A nanobody against a RelE/ParE family toxin

The target is a type II toxin-antitoxin system RelE/ParE family toxin from Streptosporangiales.

Target sequence: MGERSKARWRFYTTPSGAEVVSKEIREVLQGKPPLIELGNLMWRIEHDNVLDRDVRTLGRGLREARLSHAGNEYRLYYALLTDGEHLLLGLKFHQKGSGGAQERAIETARDRLAEWRSRI

Starting nanobody sequence: ELQLVESGGGLVQAGGSLTVSCAASGFSFYILAMGWSRQAPGKERELVAAISLFGRLEYADTVKGRFTISRDNAKNTLYLQMNSLKPEDTAMYYCAKVLGYNKDGTHYWGQGTQVTVSG

In silico complex, binder last:
């Protein structure tokens, strides 16, 4: 039987309701056309229809979605949560730059995931 | 699976207004880039309006200032408000998923709704 509840996307919001990931996406992609492609990648993830190069795991439940557009590289960090409602939780978005910036983005995503899980 | 049902088409006089809508069932609807395409007899399909994640809007030059696309994520419904209609707007209007600016085509999931603008 292959009909489980499909996971659905949400973007992480802080306990006060701030839409920090949505803001990151708007700020990074403002005036740039890759927003449609990001939505299409997220759709493919939701329907389990990605290539190996589209996503990778980073351990401790964190995953990385990879988007390339016009020579720019972007990353959406997310988690698949299955304890109850099946949820694809978007945790951090950034344009890939120096390695220090990537490490900081990953740590932000981990902190947000830990905070989300602590709400149980 | 995503299901799209267009409605609201009809006959309208030039200069008039009409709103078409697209009810969706399926899920995380708001992450998709969605749009309206139209096809007049003997013409190629034309993407006339699109709305993407966070409400970014695009319009064909032939409809700018006259058409407004919007989306109600709570109702999973996409709208196209068409004002100052002209006979050349006569077409079958389709709700569609937009694949990207640099790619051919949109995916169509509905039967379309006919808009006819008379003279």
């Amino acid at each position: 039987m292959g009909e489980r509840s499909k996971a659905r996307w949400r973007f992480y919001t802080t306990p006060s309701g701030a839409e920090v990931v949505s803001k990151e996406i708007r700020e990074v992609l403002q005036g740039k056309p890759p927003l449609i492609e990001l939505g299409n990648l997220m759709w493919r993830i939701e329907h389990d229809n990605v290539l190996d190069r589209d996503v990778r795991t980073l351990g401790r439940g964190l995953r990385e979605a990879r988007l390339s557009h016009a020579g720019n590289e972007y990353r959406l960090y997310y988690a698949l949560l299955t304890d109850g409602e099946h949820l694809l939780l978007g945790l951090k978005f950034h344009q890939k730059g120096s390695g220090g910036a990537q490490e900081r983005a990953i740590e932000t995503a981990r902190d947000r995931l830990a905070e989300w899980r602590s709400r149980i | 699976e995503l299901q799209l049902v267009e409605s609201g088409g009809g006959l309208v006089q030039a200069g008039g207004s009409l709103t078409v809508s697209c009810a969706a069932s399926g899920f995380s609807f708001y992450i998709l880039a969605m749009g309206w395409s139209r096809q007049a007899p003997g013409k190629e399909r034309e993407l006339v309006a699109a709305i993407s994640l966070f409400g970014r809007l695009e319009y064909a030059d032939t409809v700018k200032g006259r058409f407004t696309i919007s989306r109600d994520n709570a109702k999973n419904t996409l709208y196209l408000q068409m004002n100052s209609l002209k006979p050349e707007d006569t077409a079958m209007y389709y709700c569609a998923k937009v694949l990207g600016y640099n790619k051919d085509g949109t995916h169509y999931w509905g039967q379309g709704t006919q808009v006819t603008v008379s003279g």

All structures here are predicted, and the binding outcomes are computed from their interfaces rather than measured.

1. The first mutant changes the binder's alanine 33 to tyrosine in CDR1, and leucine 53 to isoleucine and phenylalanine 54 to serine in CDR2. Ala33 touches target Ile36, Leu53 meets target Phe11 and Leu35, and Phe54 lies against target Phe11, Ser22, Ile25, Arg26 and Leu35. Computed binding goes down sharply, leaving the starting design as the running best. No reliable pose emerges, perhaps because serine cannot cover the largely nonpolar patch under Phe54.

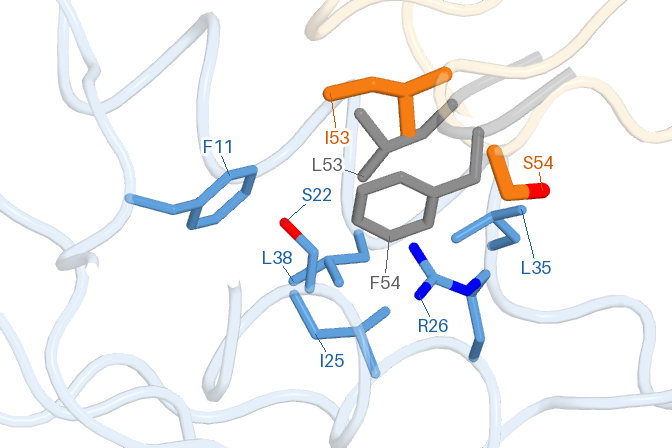
Phenylalanine 54 to serine and leucine 53 to isoleucine, overlaid on the earlier pose near target Phe11, Ile25 and Leu35, with old side chains gray, new ones orange and target residues blue. The close-ups each come from a single predicted structure, whose polar contacts are dashed; the description keeps to bonds found in a majority of the models.

2. Phenylalanine 54 to proline is combined with two CDR3 substitutions, leucine 99 to tyrosine and tyrosine 101 to histidine. Phe54 covers the patch around target Ile25, the Leu99 backbone hydrogen-bonds to target Asn40, and Tyr101 rests on target Pro33 and Ile36. The mutant scores far below the running best. Its placement is uncertain; proline may both uncover the patch and distort CDR2.

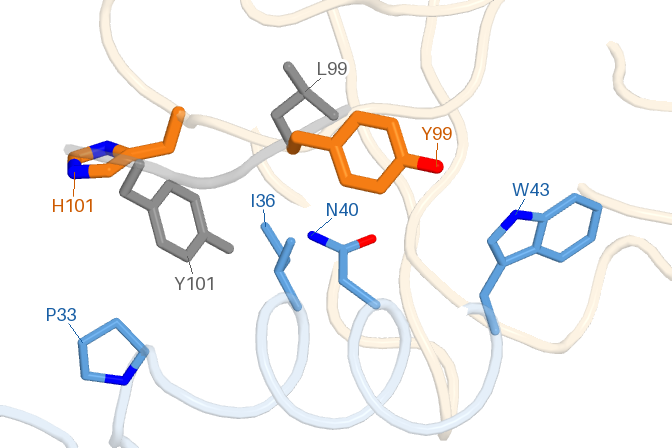
Leucine 99 to tyrosine and tyrosine 101 to histidine, overlaid near target Pro33, Ile36 and Asn40.

3. CDR1 receives tyrosine 30 to threonine and alanine 33 to valine. Tyr30 hydrogen-bonds to the backbone of target Trp9, in a strand, while Ala33 touches target Ile36, in a helix. The pair is predicted to be severely damaging, and no dependable complex is modelled. Threonine may be too short to reach the strand, or valine may crowd the helix.

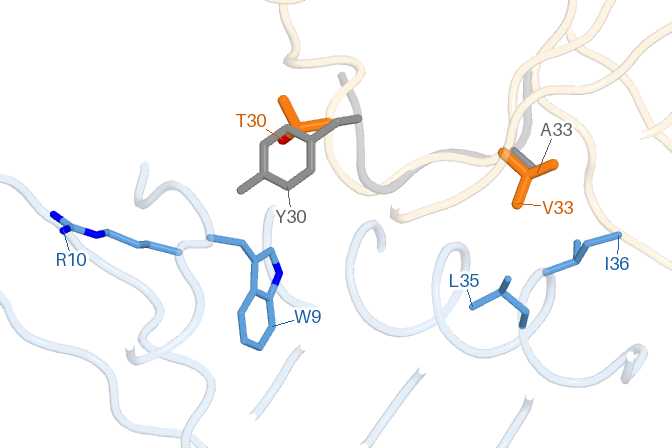
Alanine 33 to valine and tyrosine 30 to threonine, with target Trp9, Arg10, Leu35 and Ile36.

4. Tyrosine 30 to phenylalanine comes with isoleucine 31 to serine. Tyr30 bonds to the target's Trp9 backbone, and Ile31 nestles against target Trp9, Met42 and Trp43. Computed binding goes down steeply. No new contacts can be trusted, and the loss of either the tyrosine hydroxyl or isoleucine's hydrophobic bulk could be responsible.

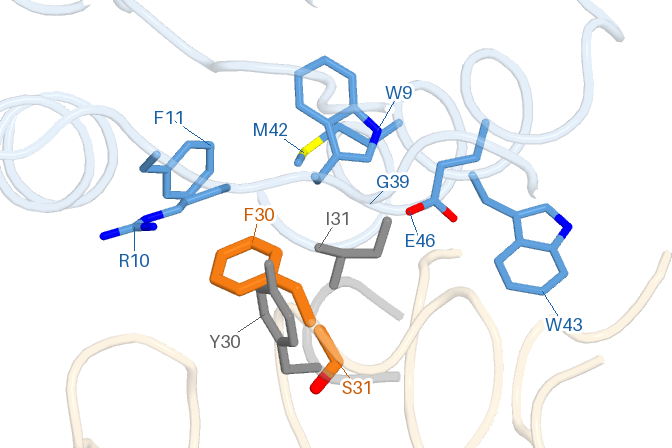
Isoleucine 31 to serine and tyrosine 30 to phenylalanine, with target Trp9, Met42 and Trp43.

5. This mutant changes serine 28 to glycine and isoleucine 31 to threonine in CDR1, plus leucine 53 to isoleucine. Ser28 hydrogen-bonds to the target's Glu46 and Trp9 backbone, Ile31 meets target Trp9, Met42 and Trp43, and Leu53 touches target Phe11 and Leu35. It scores below the running best and has no clear pose. Glycine removes a hydrogen-bonding side chain and threonine brings polarity to a nonpolar site, so both may contribute.

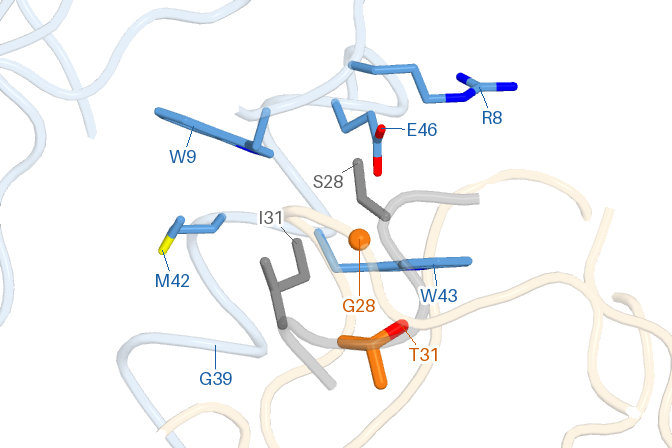
Isoleucine 31 to threonine and serine 28 to glycine, overlaid near target Trp9, Met42 and Glu46.

6. Arginine 56 to isoleucine in CDR2 joins valine 98 to leucine and tyrosine 101 to methionine in CDR3. Arg56 hydrogen-bonds to the target's Lys32 backbone, Val98 grazes target Ile36 and Asn40, and Tyr101 covers target Pro33 and Ile36. The set is predicted to be tolerated, scoring about level with the running best, and is not carried forward. Ile56 now leans on target Leu35, Leu98 brushes target Asn40, and Met101 finds no lasting partner. The old contacts may be dispensable, or the new packing may offset their loss.

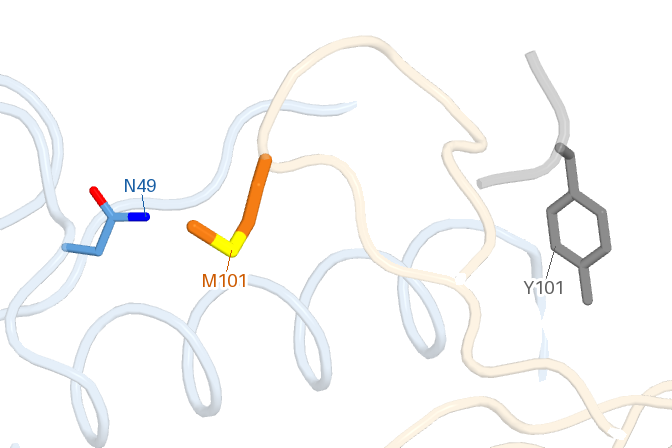
Tyrosine 101 to methionine near target Asn49, with the old binder overlaid on the new pose.

7. The substitutions are phenylalanine 27 to glutamate in CDR1 and lysine 97 to valine in CDR3. Phe27 lies against target Arg8, while Lys97 only skims target Asn40 and Trp43. Computed binding goes down a long way, with no credible docking. Glutamate might be expected to pair with arginine, but any such attraction seems too little to make up for losing the ring, the lysine or both.

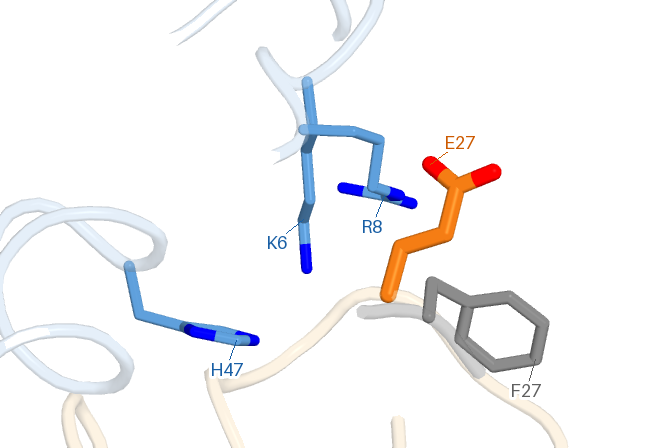
Phenylalanine 27 to glutamate, overlaid near target Lys6, Arg8 and His47.

8. Phenylalanine 27 to tyrosine and leucine 32 to valine in CDR1 accompany leucine 99 to phenylalanine. Phe27 contacts target Arg8, Leu32 contacts target Trp43, and the Leu99 backbone bonds to target Asn40. Together they are predicted to be highly damaging. The binder cannot be placed with confidence, so contacts do not explain why these fairly conservative changes cost so much.

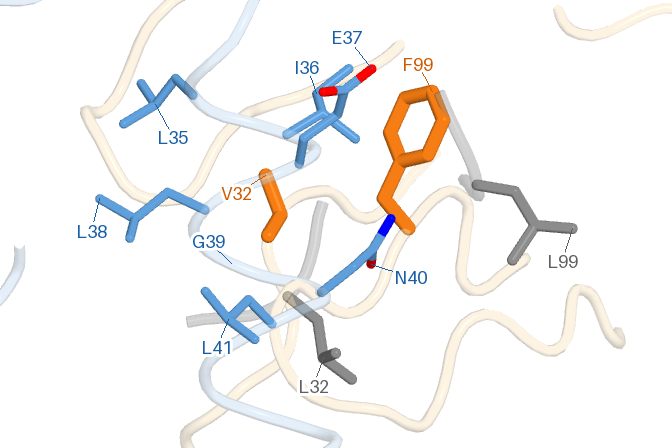
Leucine 99 to phenylalanine and leucine 32 to valine, overlaid near target Ile36, Gly39 and Asn40.

9. Isoleucine 31 to serine is now paired with asparagine 102 to leucine in CDR3. Ile31 sits against target Trp9, Met42 and Trp43, whereas Asn102 has no regular target partner. The mutant scores far below the running best and lacks a settled pose. Lost hydrophobic packing at binder position 31 is the likelier cause, though it is not tested alone.

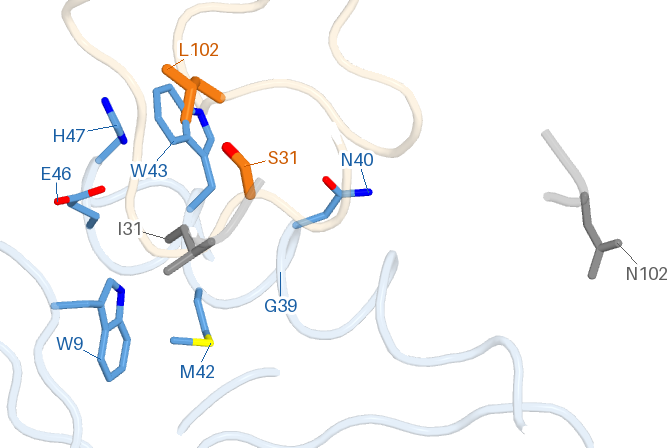
Isoleucine 31 to serine and asparagine 102 to leucine, overlaid near target Trp9, Met42 and Trp43.

10. CDR2 takes phenylalanine 54 to arginine and arginine 56 to tryptophan. Phe54 occupies the patch around target Ile25, Arg26 and Leu35, and Arg56 bonds to the target's Lys32 backbone. Computed binding goes down heavily, and the pose is unresolved. A positive charge plausibly fits poorly on a nonpolar surface bordered by the target's own arginine.

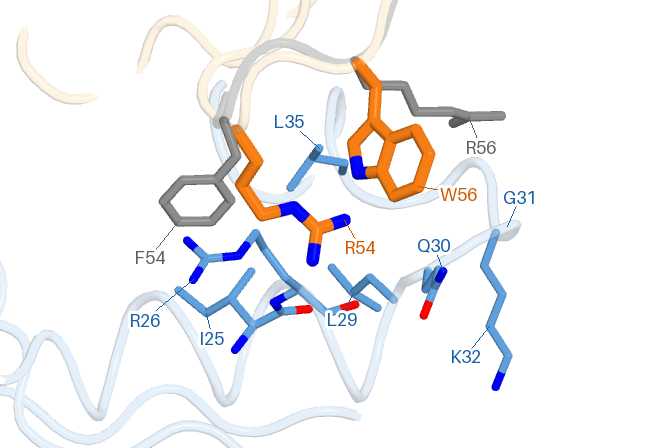
Phenylalanine 54 to arginine and arginine 56 to tryptophan, overlaid near target Ile25, Arg26, Lys32 and Leu35.

11. Leucine 32 to tyrosine comes with tyrosine 101 to tryptophan. Leu32 touches target Trp43, and Tyr101 rests on target Pro33 and Ile36. The pair is predicted to be advantageous, and this mutant becomes the running best. Tyr32 lies along target Gly39, Met42, Trp43 and Glu46, hydrogen-bonding to Glu46 and the Met42 backbone, while Trp101 makes no consistent contact. Binder Phe27 and Lys97 gain packing against target Trp43, and Lys97 bonds to target Asn40. Binder Ile31, Ala33 and Phe54 release target Trp43, Ile36 and Phe11, respectively. The gain probably reflects Tyr32 offering the helix both a ring and a hydroxyl, although Trp101 may contribute.

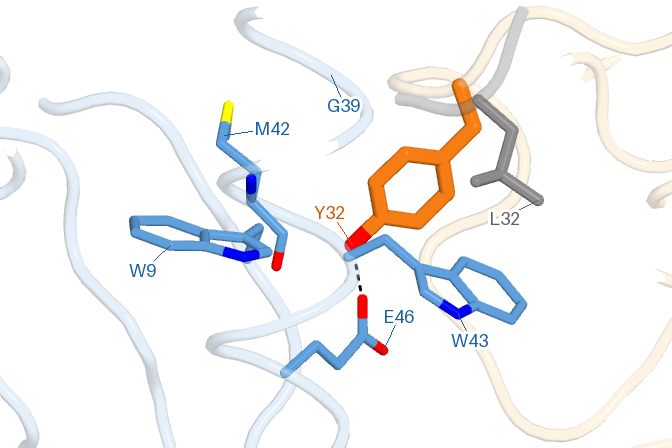
Leucine 32 to tyrosine, with target Gly39, Met42, Trp43 and Glu46.

12. Glycine 26 to alanine, tyrosine 30 to alanine and isoleucine 31 to leucine all fall in CDR1. Gly26 grazes target Lys6, Arg8 and Glu46, Tyr30 bonds to the target's Trp9 backbone, and Ile31 now meets target Trp9, Phe11 and Met42. The mutant scores far below the running best, with no reliable pose. Losing the Tyr30 bond may matter, as may the altered branching at binder position 31.

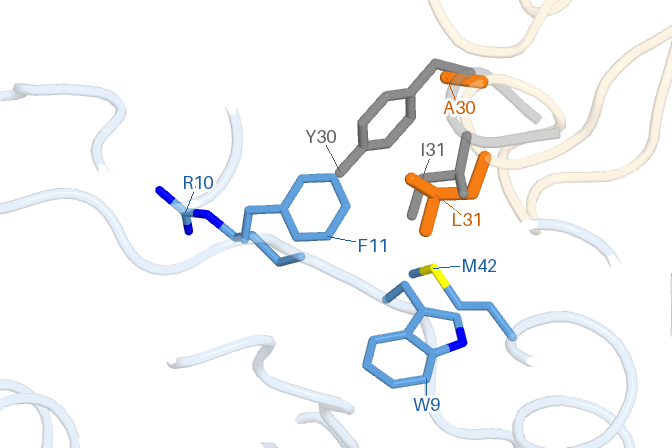
Isoleucine 31 to leucine and tyrosine 30 to alanine, overlaid near target Trp9, Phe11 and Met42.

13. Tyrosine 32 to proline is combined with glutamate 58 to aspartate in CDR2 and histidine 107 to aspartate in CDR3. Tyr32 packs and bonds along the target helix from Gly39 to Glu46, Glu58 has no stable partner, and His107 brushes target Trp43. Computed binding goes up, and all three substitutions are carried forward. Pro32 touches only target Trp43, and neither aspartate engages the target steadily. However, binder Ile31 gains target Gly39, while Ala33 and Phe54 recover target Ile36 and Phe11. A reseating of the loops may outweigh the lost hydrogen bonds.

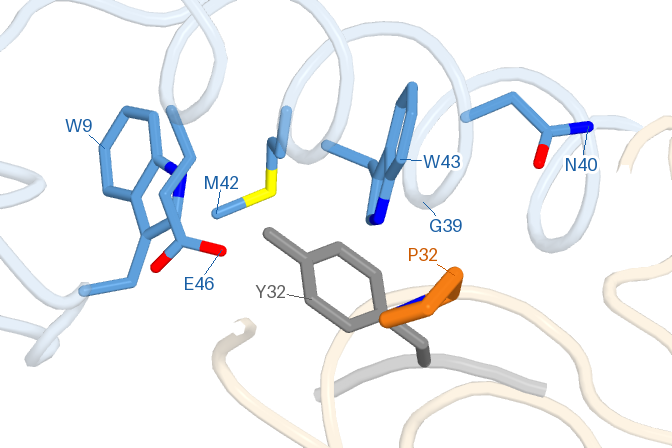
Tyrosine 32 to proline, with target Gly39, Met42, Trp43 and Glu46.

14. CDR1 receives phenylalanine 27 to glutamine, isoleucine 31 to histidine and alanine 33 to tryptophan. Phe27 touches target Trp43, Ile31 meets target Trp9, Phe11, Gly39 and Met42, and Ala33 abuts target Ile36. The combination is predicted to be severely damaging. No convincing complex results, possibly because polar groups replace nonpolar packing while tryptophan overfills the space of a methyl group.

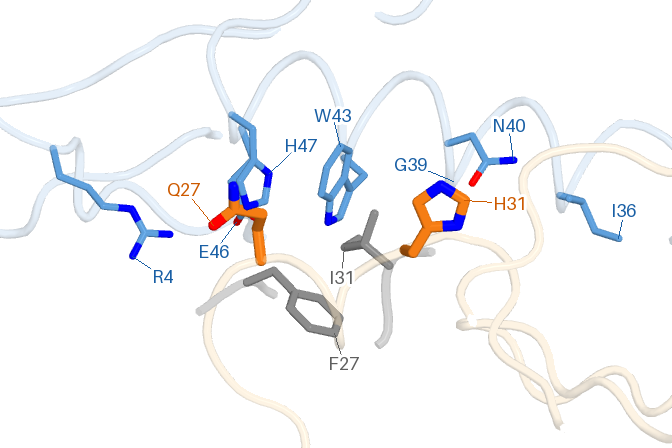
Isoleucine 31 to histidine and phenylalanine 27 to glutamine, overlaid near target Gly39, Trp43 and Glu46.

15. This mutant carries glycine 26 to glutamine, lysine 97 to tyrosine and aspartate 107 to leucine. Gly26 skims target Arg8 and His47, Lys97 lies against target Trp43, and Asp107 has no lasting contact. Computed binding goes down sharply, and the placement is uncertain. As in mutant 7, replacing Lys97 may be costly, since its long, flexible chain suits the face of a tryptophan ring.

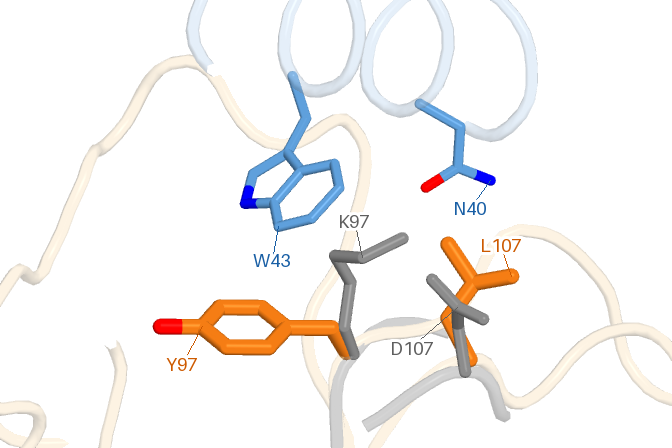
Aspartate 107 to leucine and lysine 97 to tyrosine, overlaid near target Asn40 and Trp43.

16. Proline 32 to tyrosine and aspartate 107 to histidine restore earlier residues, alongside serine 52 to aspartate in CDR2. Pro32 touches target Trp43, Ser52 grazes target Ile36, and Asp107 lacks a steady partner. The mutant scores above the running best and replaces it. Tyr32 covers target Gly39, Met42 and Trp43, bonding to Glu46 and the backbones of Met42 and Trp43. Asp52 meets target Leu35, His107 stays unengaged, and binder Asp58 forms a salt bridge with target Lys32. The packing gained in mutant 13 is lost. Only Asp52 and Asp58 distinguish this design from mutant 11, so together they account for its predicted edge over that mutant, plausibly through the salt bridge.

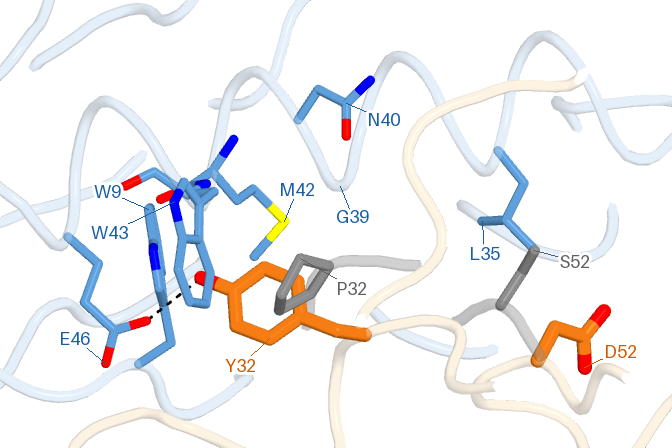
Proline 32 to tyrosine and serine 52 to aspartate, with target Leu35, Met42, Trp43 and Glu46.

17. Serine 28 to glycine, tyrosine 32 to aspartate and aspartate 58 to serine come together. Ser28 bonds to target Trp9 and Glu46, Tyr32 holds the helix around target Met42 and Trp43, and Asp58 pairs with target Lys32. The set is predicted to be highly damaging and gives no trustworthy pose. Besides removing these side-chain interactions, it may put Asp32 unfavorably close to the like charge of target Glu46.

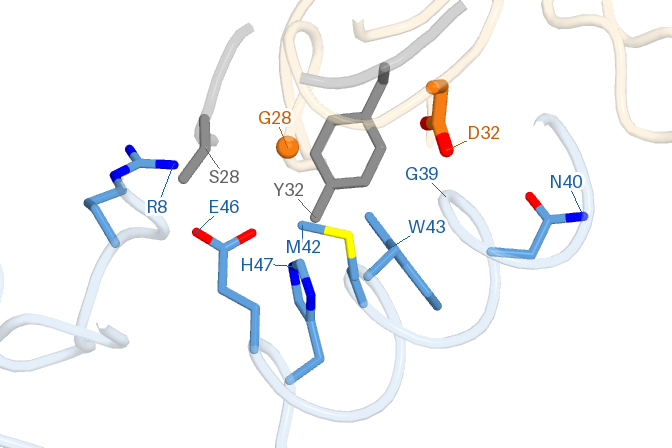
Tyrosine 32 to aspartate and serine 28 to glycine, with target Met42, Trp43 and Glu46.

18. Aspartate 52 to tyrosine and aspartate 58 to lysine join tyrosine 108 to phenylalanine in CDR3. Asp52 touches target Leu35, Asp58 pairs with target Lys32, and Tyr108 rests on target Trp43. Computed binding goes down, and the running best stands. Tyr52 shifts to target Ile36, Phe108 keeps target Trp43, Lys58 finds no stable partner, and binder Leu53 loses target Phe11. The broken salt bridge is a likely contributor.

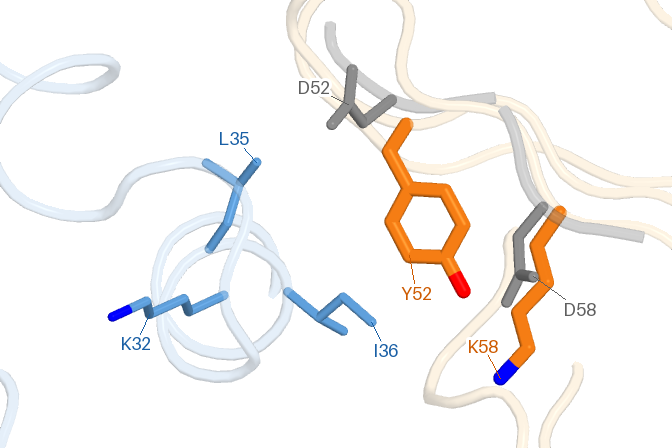
Aspartate 52 to tyrosine and aspartate 58 to lysine, with target Lys32, Leu35 and Ile36.

The best design overall is mutant 16, which scores far above the start and has a moderately confident predicted interface. Its net substitutions are leucine 32 to tyrosine, serine 52 to aspartate, glutamate 58 to aspartate and tyrosine 101 to tryptophan.

Final nanobody sequence: ELQLVESGGGLVQAGGSLTVSCAASGFSFYIYAMGWSRQAPGKERELVAAIDLFGRLDYADTVKGRFTISRDNAKNTLYLQMNSLKPEDTAMYYCAKVLGWNKDGTHYWGQGTQVTVSG

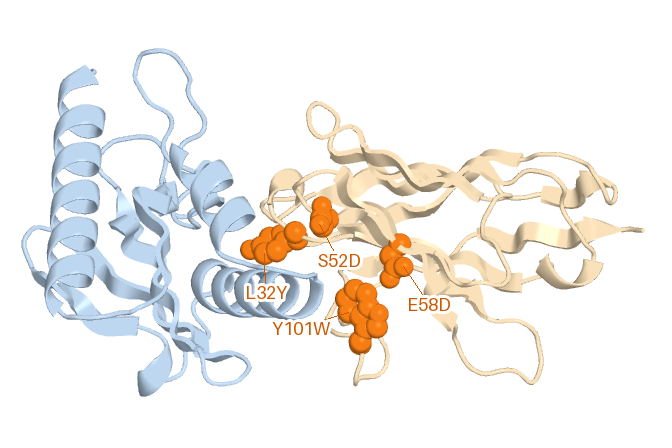
The whole final complex, with the target pale blue, the binder pale orange and side chains that differ from the start as orange spheres.

The predictions favor a binder whose CDR1 spans the target's Trp9 strand and Trp43 helix. Binder Ser28 and Tyr30 supply hydrogen bonds, Ile31 supplies branched hydrophobic packing, and Tyr32 both packs and bonds, although proline also serves there in one combination. Binder Leu2, Phe27, Lys97 and Tyr108 gather around target Trp43, while Lys97 and the Leu99 backbone bond to target Asn40. In CDR2, they favor hydrophobic Leu53 and Phe54 around target Leu35, with aspartates at 52 and 58, the latter facing target Lys32. Binder position 101 appears more permissive, though Trp101 touches target Lys32 and Ile36 in the final model.

The predictions disfavor mutants that replace binder Tyr30, Ile31, Phe54 or Lys97, enlarge Ala33, strip the Ser28 side chain, put an acid at 27 or 32, or remove the negative charge at 58. Each of these changes comes with others, so the cautions apply most firmly to the combinations tried.